# Fitting a minibinder to a basic patch on an archaeal cysteine methyltransferase

A surface rich in lysine and arginine poses an awkward problem for a binder. These side chains are charged, flexible and comfortable in water, so a partner has to compensate for the water it displaces and the motion it restricts. This site on an archaeal cysteine methyltransferase is such a surface, with basic residues spread over helices and polar loops.

Target sequence: MSANKKQKVKEKVYFFLKKIPKGKVTTYKAIANACNISPRQVGKILSENPYYNVPCHRVVRSDGNVGGFTWEEKQNQKKKITLLKKEGVNIKGKKILNFKQVFLYP

Starting minibinder, 83 residues: QTLLEKYKKEFEKFDPYLEKDEDGNENIKDKAKTAKAFREFFEGLSDEELLKRRSVLDNDYEDFNGRYAGVAFDEVQKILEER

The two are predicted to dock like this:
Amino acid sequence: MSANKKQKVKEKVYFFLKKIPKGKVTTYKAIANACNISPRQVGKILSENPYYNVPCHRVVRSDGNVGGFTWEEKQNQKKKITLLKKEGVNIKGKKILNFKQVFLYP
Amino acid sequence: QTLLEKYKKEFEKFDPYLEKDEDGNENIKDKAKTAKAFREFFEGLSDEELLKRRSVLDNDYEDFNGRYAGVAFDEVQKILEER
């Protein structure tokens, strides 16, 4: 994939993710479908995100599990859970309790 | 469904290439060594066997173990492109 095409895909992922407000989440599969890429590609793009205004912590697994999170170049699921809880998402352990009510398609 | 479970179990032998912090987060200790280990394993597989694993690594990322799934995918893809 050319560098220009990779950048356009990244911008598309960030565009859709910016639409997910505080207190809501989306999934890797939902973003992948919207951008016509694989969930693996979404995960990689999110891990490389340099922008604080792109809420990568709001992307979770399709089964309602919070999933992984890259923060300062390392995995930090605890940070993701903290951010989501601050935004009003109800989480028990690693699972979002009201997932169906807080899930949005981008 | 059985392929995802099968490959998740198969890939457990690569867990020693991960380090775990106090909070249970797993990260790759050494990306180059991890890539080499995956490559050595995948080089012994047929194209059909590689394609199945590539598909699972690409599409079931959430469930497969995202910690090293990207490194594993890259190595499968390189081998398939060389063949």

The structures here were computed rather than measured, so read every effect on binding as a prediction. Each variant was made from the best design so far and compared with it.

## 1. R67Q

Binder R67, in helix 4, had no persistent contact with the target. R67Q was predicted to preserve affinity and was not carried forward. The glutamine rested against target Q75, but that contact brought no evident advantage in this background.

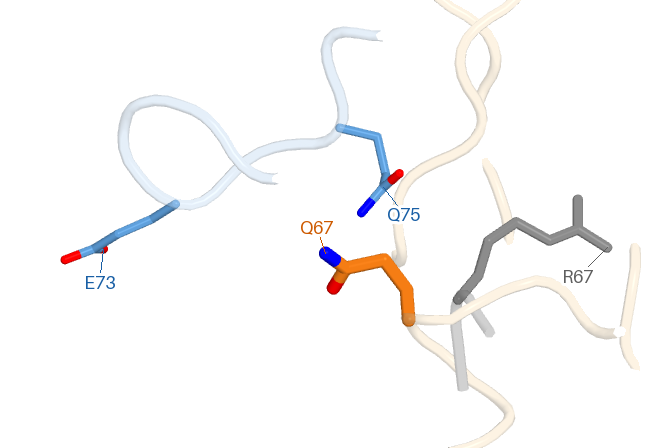
R67Q near target E73 and Q75, with the old side chain in gray, the new one in orange and target residues in blue. Throughout, dashed lines are the polar contacts of just the one model drawn; the description keeps to bonds found in a majority of the models.

## 2. K13E+D30S

Neither binder K13, in helix 1, nor D30, in a loop, engaged the target steadily. Carrying K13E+D30S, the binder was impaired in predicted binding, and both mutations were dropped. The variant could not be placed reliably on the target. The contacts do not explain this, and neither mutation can be blamed individually.

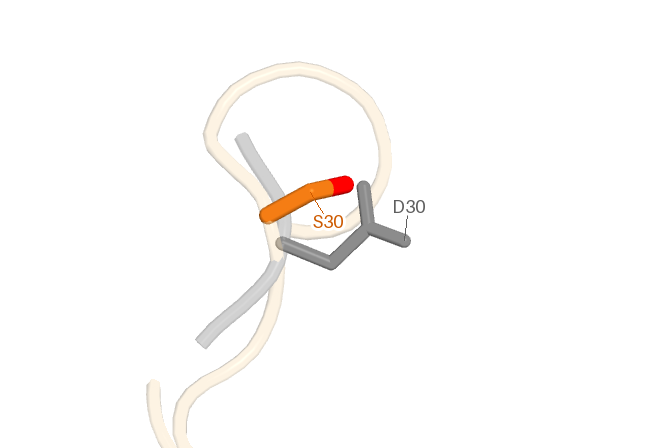
D30S, with the variant overlaid on the earlier design's pose and no target residue close enough to draw.

## 3. Y61S

Binder Y61, in helix 3, lay against target Y28, P39, R40 and G43. As a result of Y61S, predicted affinity decreased, so tyrosine stayed. No dependable binding arrangement emerged. An aromatic ring can cover the nonpolar parts of such a patch, and serine was probably too small to do the same.

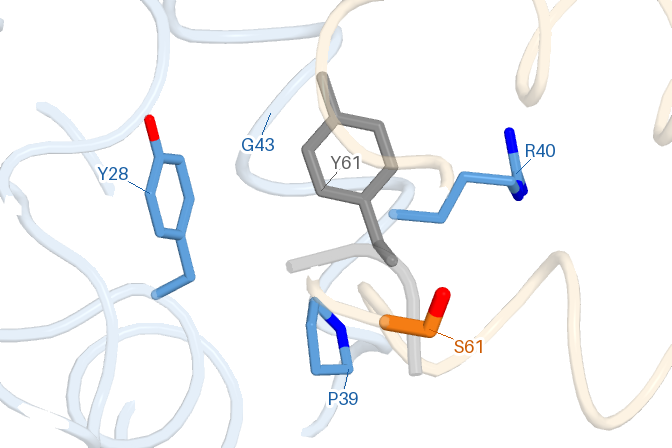
Y61S overlaid on the earlier design's pose, with target Y28, P39, R40 and G43.

## 4. L57V

Binder L57, also in helix 3, only grazed target R40. Modelled binding after L57V moved neither up nor down, and leucine was retained. Valine made similarly light contact, while binder N25 gained a hydrogen bond to the backbone of target Q75. The position seemed peripheral enough to accept either hydrophobic residue.

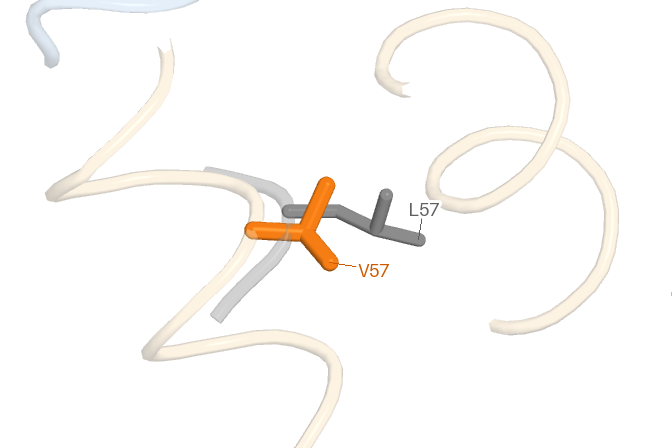
L57V, with no target residue near enough to be shown.

## 5. G70Q+F73W

In binder helix 4, G70 had no lasting target contact, while F73 leaned on target R40. G70Q+F73W was predicted to enhance affinity and became the best design so far.

Q70 hydrogen-bonded to target R40, including its backbone, and lay against both R40 and K44. W73 kept the aromatic contact with R40, and binder D58 settled against target S38. Glutamine plausibly filled unused space, while tryptophan offered the arginine a broader ring, but the comparison cannot divide the credit.

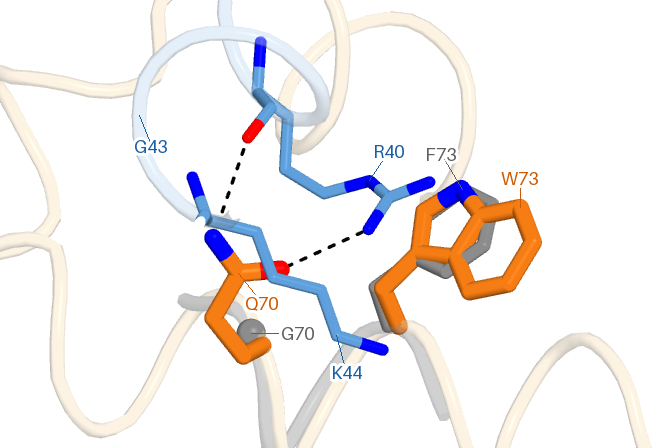
G70Q+F73W with target R40, G43 and K44.

## 6. D58A

Binder D58, in helix 3, touched and hydrogen-bonded to target S38. It also held target R40 through a salt bridge and a hydrogen bond between the two backbones. With D58A, the binder was severely impaired in predicted binding, and the mutation was discarded. Its placement on the target became uncertain. Alanine offers neither charge nor side-chain hydrogen bonding, which suggests that the aspartate served as an anchor.

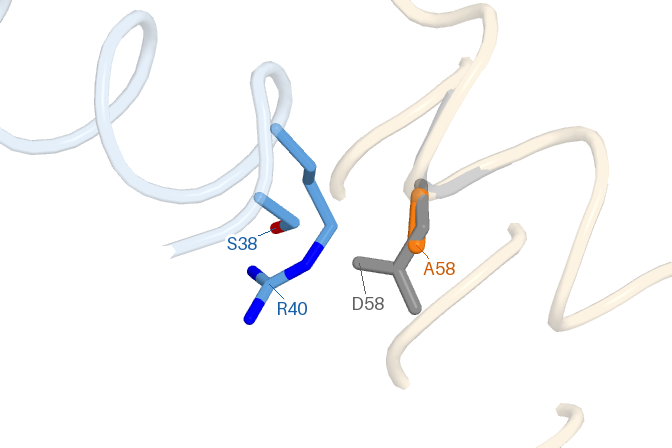
D58A with target S38 and R40.

## 7. E62F

Binder E62, in helix 3, sat against target Y28 and R61. Computed affinity fell as a result of E62F, so glutamate stayed. The phenylalanine met target Y28 and G43, and the binder shifted. Its Y61 lost contact with target P39, and its Q70 lost the hydrogen bond to the target R40 backbone. Accommodating the ring apparently disturbed other parts of the interface.

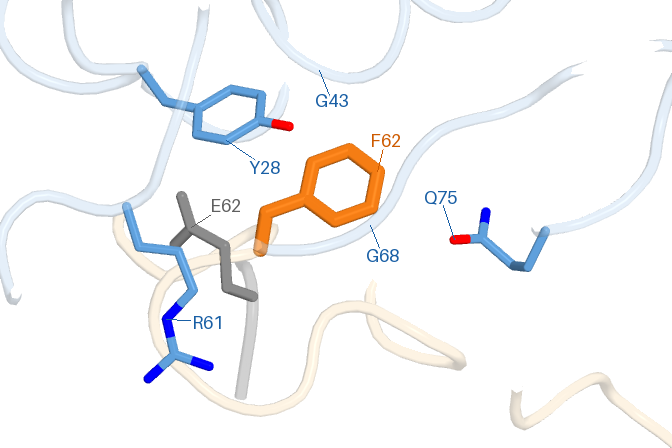
E62F with target Y28, G43, R61, G68 and Q75.

## 8. D58E

This mutation added one methylene to binder D58, the partner of target S38 and R40. In the model, binding after D58E moved downward, and aspartate was kept.

Glutamate preserved the hydrogen bonds and salt bridge and added packing against target R40. Binder D60 even gained a salt bridge to target K29. These contacts do not account for the decline, although the longer side chain may have been strained in reaching the same partners.

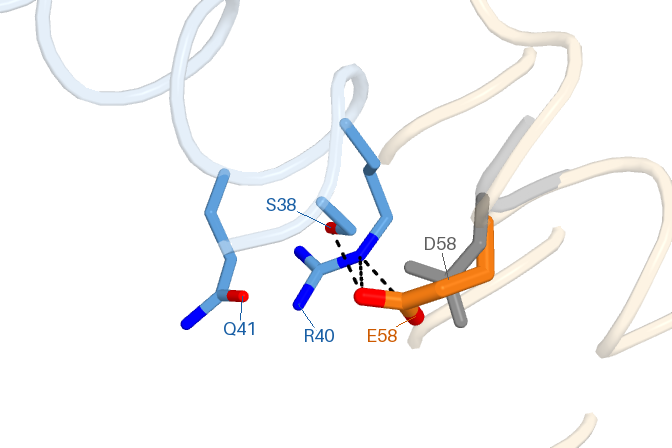
D58E with target S38, R40 and Q41.

## 9. D60E

Binder D60, in helix 3, had no regular partner on the target. D60E came out as affinity-enhancing in the prediction and was carried forward. E60 just brushed target K29, while binder Y61 lost its contact with target P39. Longer reach may have brought the negative charge closer to the lysine, though so light a contact is thin evidence.

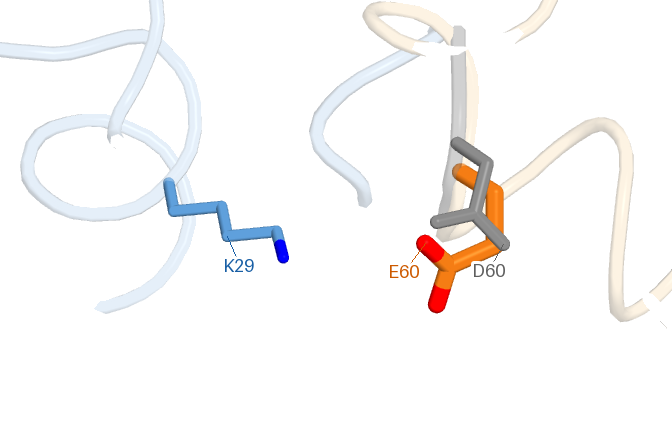
D60E with target K29.

## 10. W73Y

Binder W73 rested on target R40. Carrying W73Y, the binder was essentially unchanged in predicted binding, so tryptophan remained. Tyrosine lay against the same arginine. Binder E60 gained a salt bridge to target K29, and binder Y61 picked up target Y28 and P39, without a net benefit. Either aromatic ring appeared adequate here.

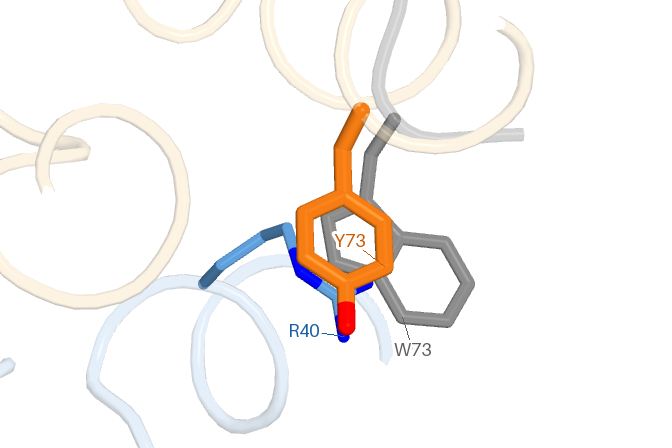
W73Y with target R40.

## 11. Q70D

Binder Q70 hydrogen-bonded to target R40, backbone included, and touched target K44. Q70D caused a decrease in expected affinity and was set aside.

Aspartate formed a salt bridge with R40 but gave up glutamine's contacts. Gains between binder E60 and target K29, and between binder Y61 and target P39, did not compensate. A likely reason is that aspartate is shorter and, unlike an amide, cannot donate a hydrogen bond to a backbone carbonyl.

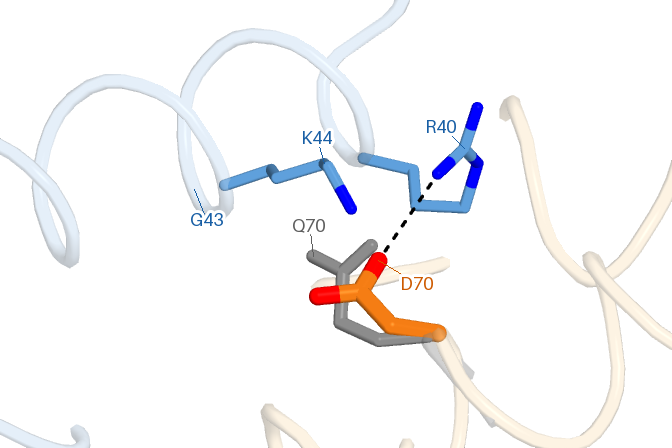
Q70D with target R40, G43 and K44.

## 12. D21H

Binder D21, in strand 1, made only glancing contact with target Q75. Modelled binding moved sharply downward after D21H, and aspartate stayed. Histidine found no stable partner, while binder D23 came to touch target K78. These small changes do not explain so large an effect. The aspartate may have supported the local fold or contributed useful charge near the target's lysines.

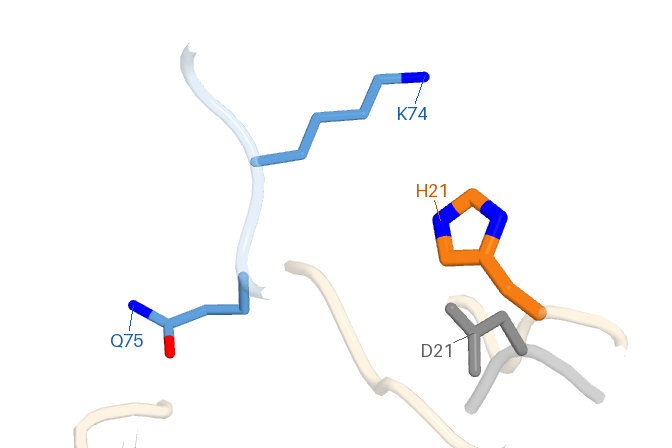
D21H with target K74 and Q75.

## 13. Y68Q

Binder Y68, in helix 4, made no sustained contact with the target. Y68Q was predicted to be affinity-enhancing and joined the best design so far. Glutamine did not engage the target either. However, binder E60 gained a salt bridge to target K29, and binder Y61 met target Y28 and P39. The benefit was probably indirect, perhaps an adjustment in how the binder's helices sat together.

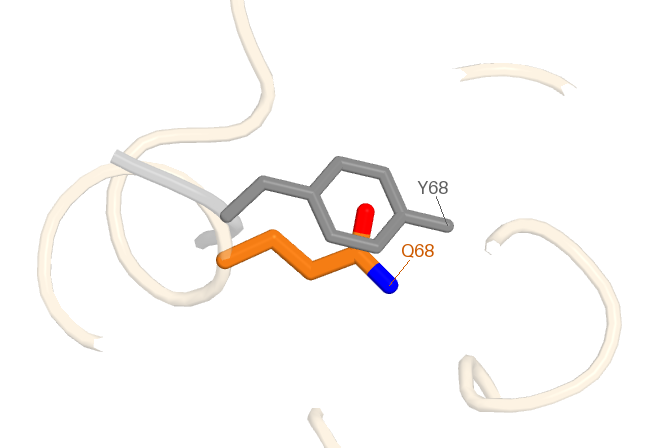
Y68Q, with no target residue within drawing distance.

## 14. R67Q

In the design now carrying D60E+Y68Q+G70Q+F73W, binder R67 lay against target Q75. With R67Q added, the binder was improved in predicted binding, and the mutation was kept.

Q67 only skimmed target Q75, while binder Q70 gained packing against target K44. Removing a bulky positive residue may have eased the approach to this basic surface. The same mutation had been neutral in variant 1, so its value apparently depended on the intervening changes.

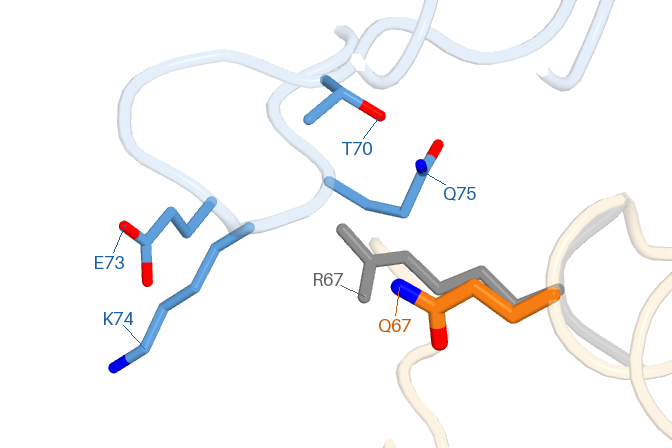
R67Q with target T70, E73, K74 and Q75.

## 15. Q70E

Binder Q70 lay along target R40 and K44, with hydrogen bonds to R40 and its backbone. As a result of Q70E, computed affinity decreased greatly, and glutamine was retained.

Glutamate kept the packing, but a salt bridge to R40 replaced the hydrogen bonds. Binder Y61 lost contact with target Y28, and binder E62 lost packing against target S62, although binder D23 gained a salt bridge to target K78. Since glutamate matches glutamine in length, the missing amide donor is the simplest explanation covering both this result and Q70D.

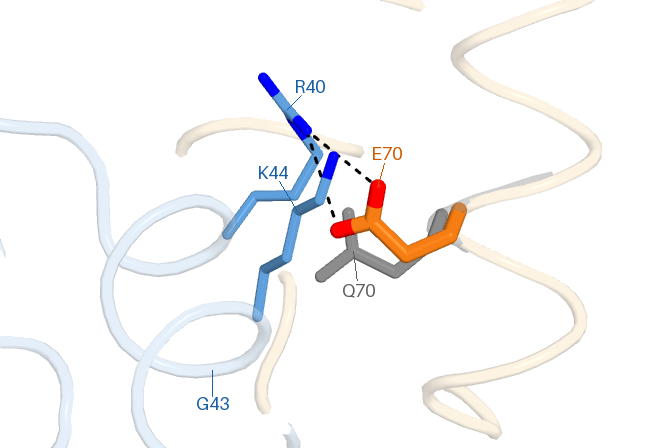
Q70E with target R40, G43 and K44.

## 16. N59T

Binder N59, in helix 3, lightly touched target K29, S38 and P39. According to the model, binding stayed about level after N59T, and asparagine remained. Threonine kept faint contact with K29 and P39, suggesting that little depended on which of these small polar residues sat here.

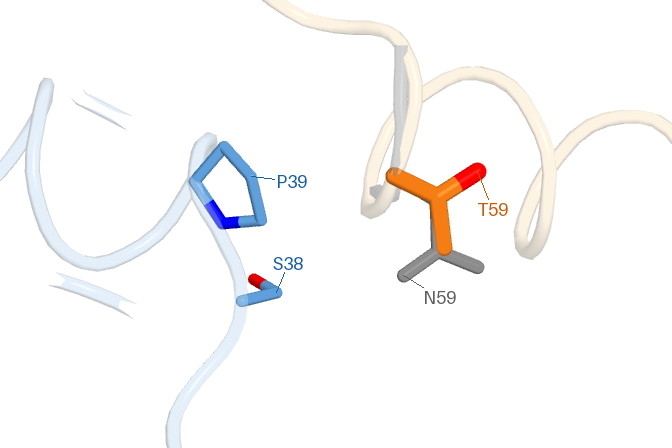
N59T with target S38 and P39.

## 17. D58N+N59I

Binder D58 was bonded to target S38 and R40, while its neighbour N59 grazed target K29, S38 and P39. D58N+N59I was predicted to lower affinity and was not adopted.

N58 hydrogen-bonded to both S38 and R40 but could not form the salt bridge, and I59 made only marginal contact with K29 and P39. The lost charge is a plausible cause, consistent with D58A, but a cost from isoleucine cannot be excluded.

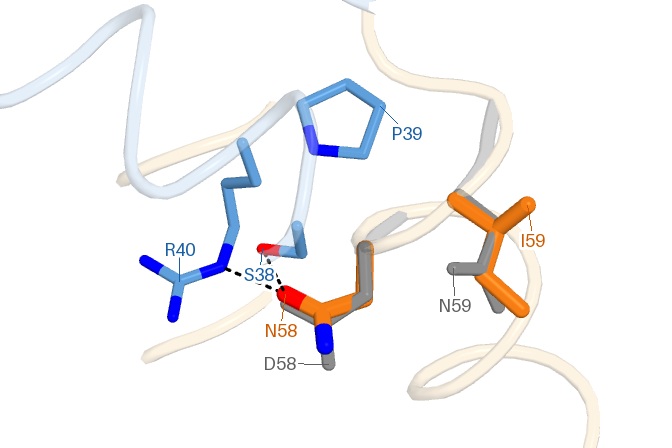
D58N+N59I with target S38, P39 and R40.

## The resulting design and what the target wants

The best design overall carried D60E+R67Q+Y68Q+G70Q+F73W. It was predicted to bind far better than the starting design, and its interface was modelled with confidence.

Final sequence: QTLLEKYKKEFEKFDPYLEKDEDGNENIKDKAKTAKAFREFFEGLSDEELLKRRSVLDNEYEDFNGQQAQVAWDEVQKILEER

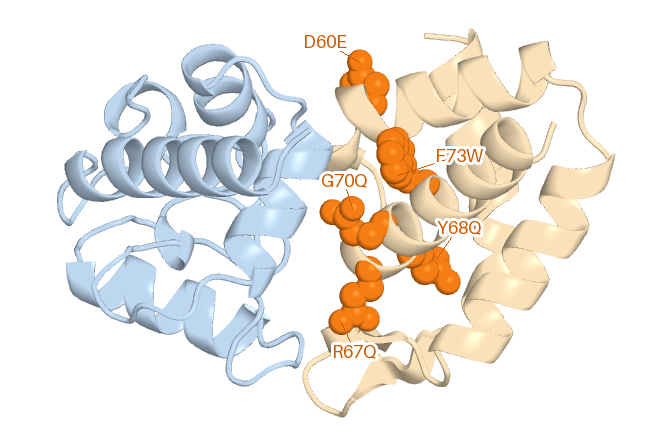
The whole final complex, with the target in pale blue, the binder in pale orange and side chains that differ from the start as orange spheres.

The predictions favor a binder that surrounds target R40 with complementary chemistry. That means a short acid at binder position 58, also reaching target S38, and a tyrosine at 61 extending over target Y28, P39 and G43. It also means a glutamine at 70 to bond with the arginine's backbone, and an aromatic ring at 73, where tryptophan and tyrosine performed alike.

Around this core, the favored design paired binder E60 with target K29 and binder D63 with target R61. Binder E62 hydrogen-bonded to the backbones of target Y28, K29 and S62, while the binder amides N25 and N27 engaged the target stretch from Q75 to Q77. Binder positions 25, 27 and 63 were never varied, so their preferences remain untested. Outside the main contacts, the predictions favor keeping binder D21 and, in this background, placing glutamine at 67 and 68.

The models argue against trimming or lengthening binder D58, shrinking Y61 to serine, or putting phenylalanine at 62. They also discourage adding acids simply because the target is basic: at binder position 70, both acids formed a salt bridge, yet both were predicted to bind worse than neutral glutamine.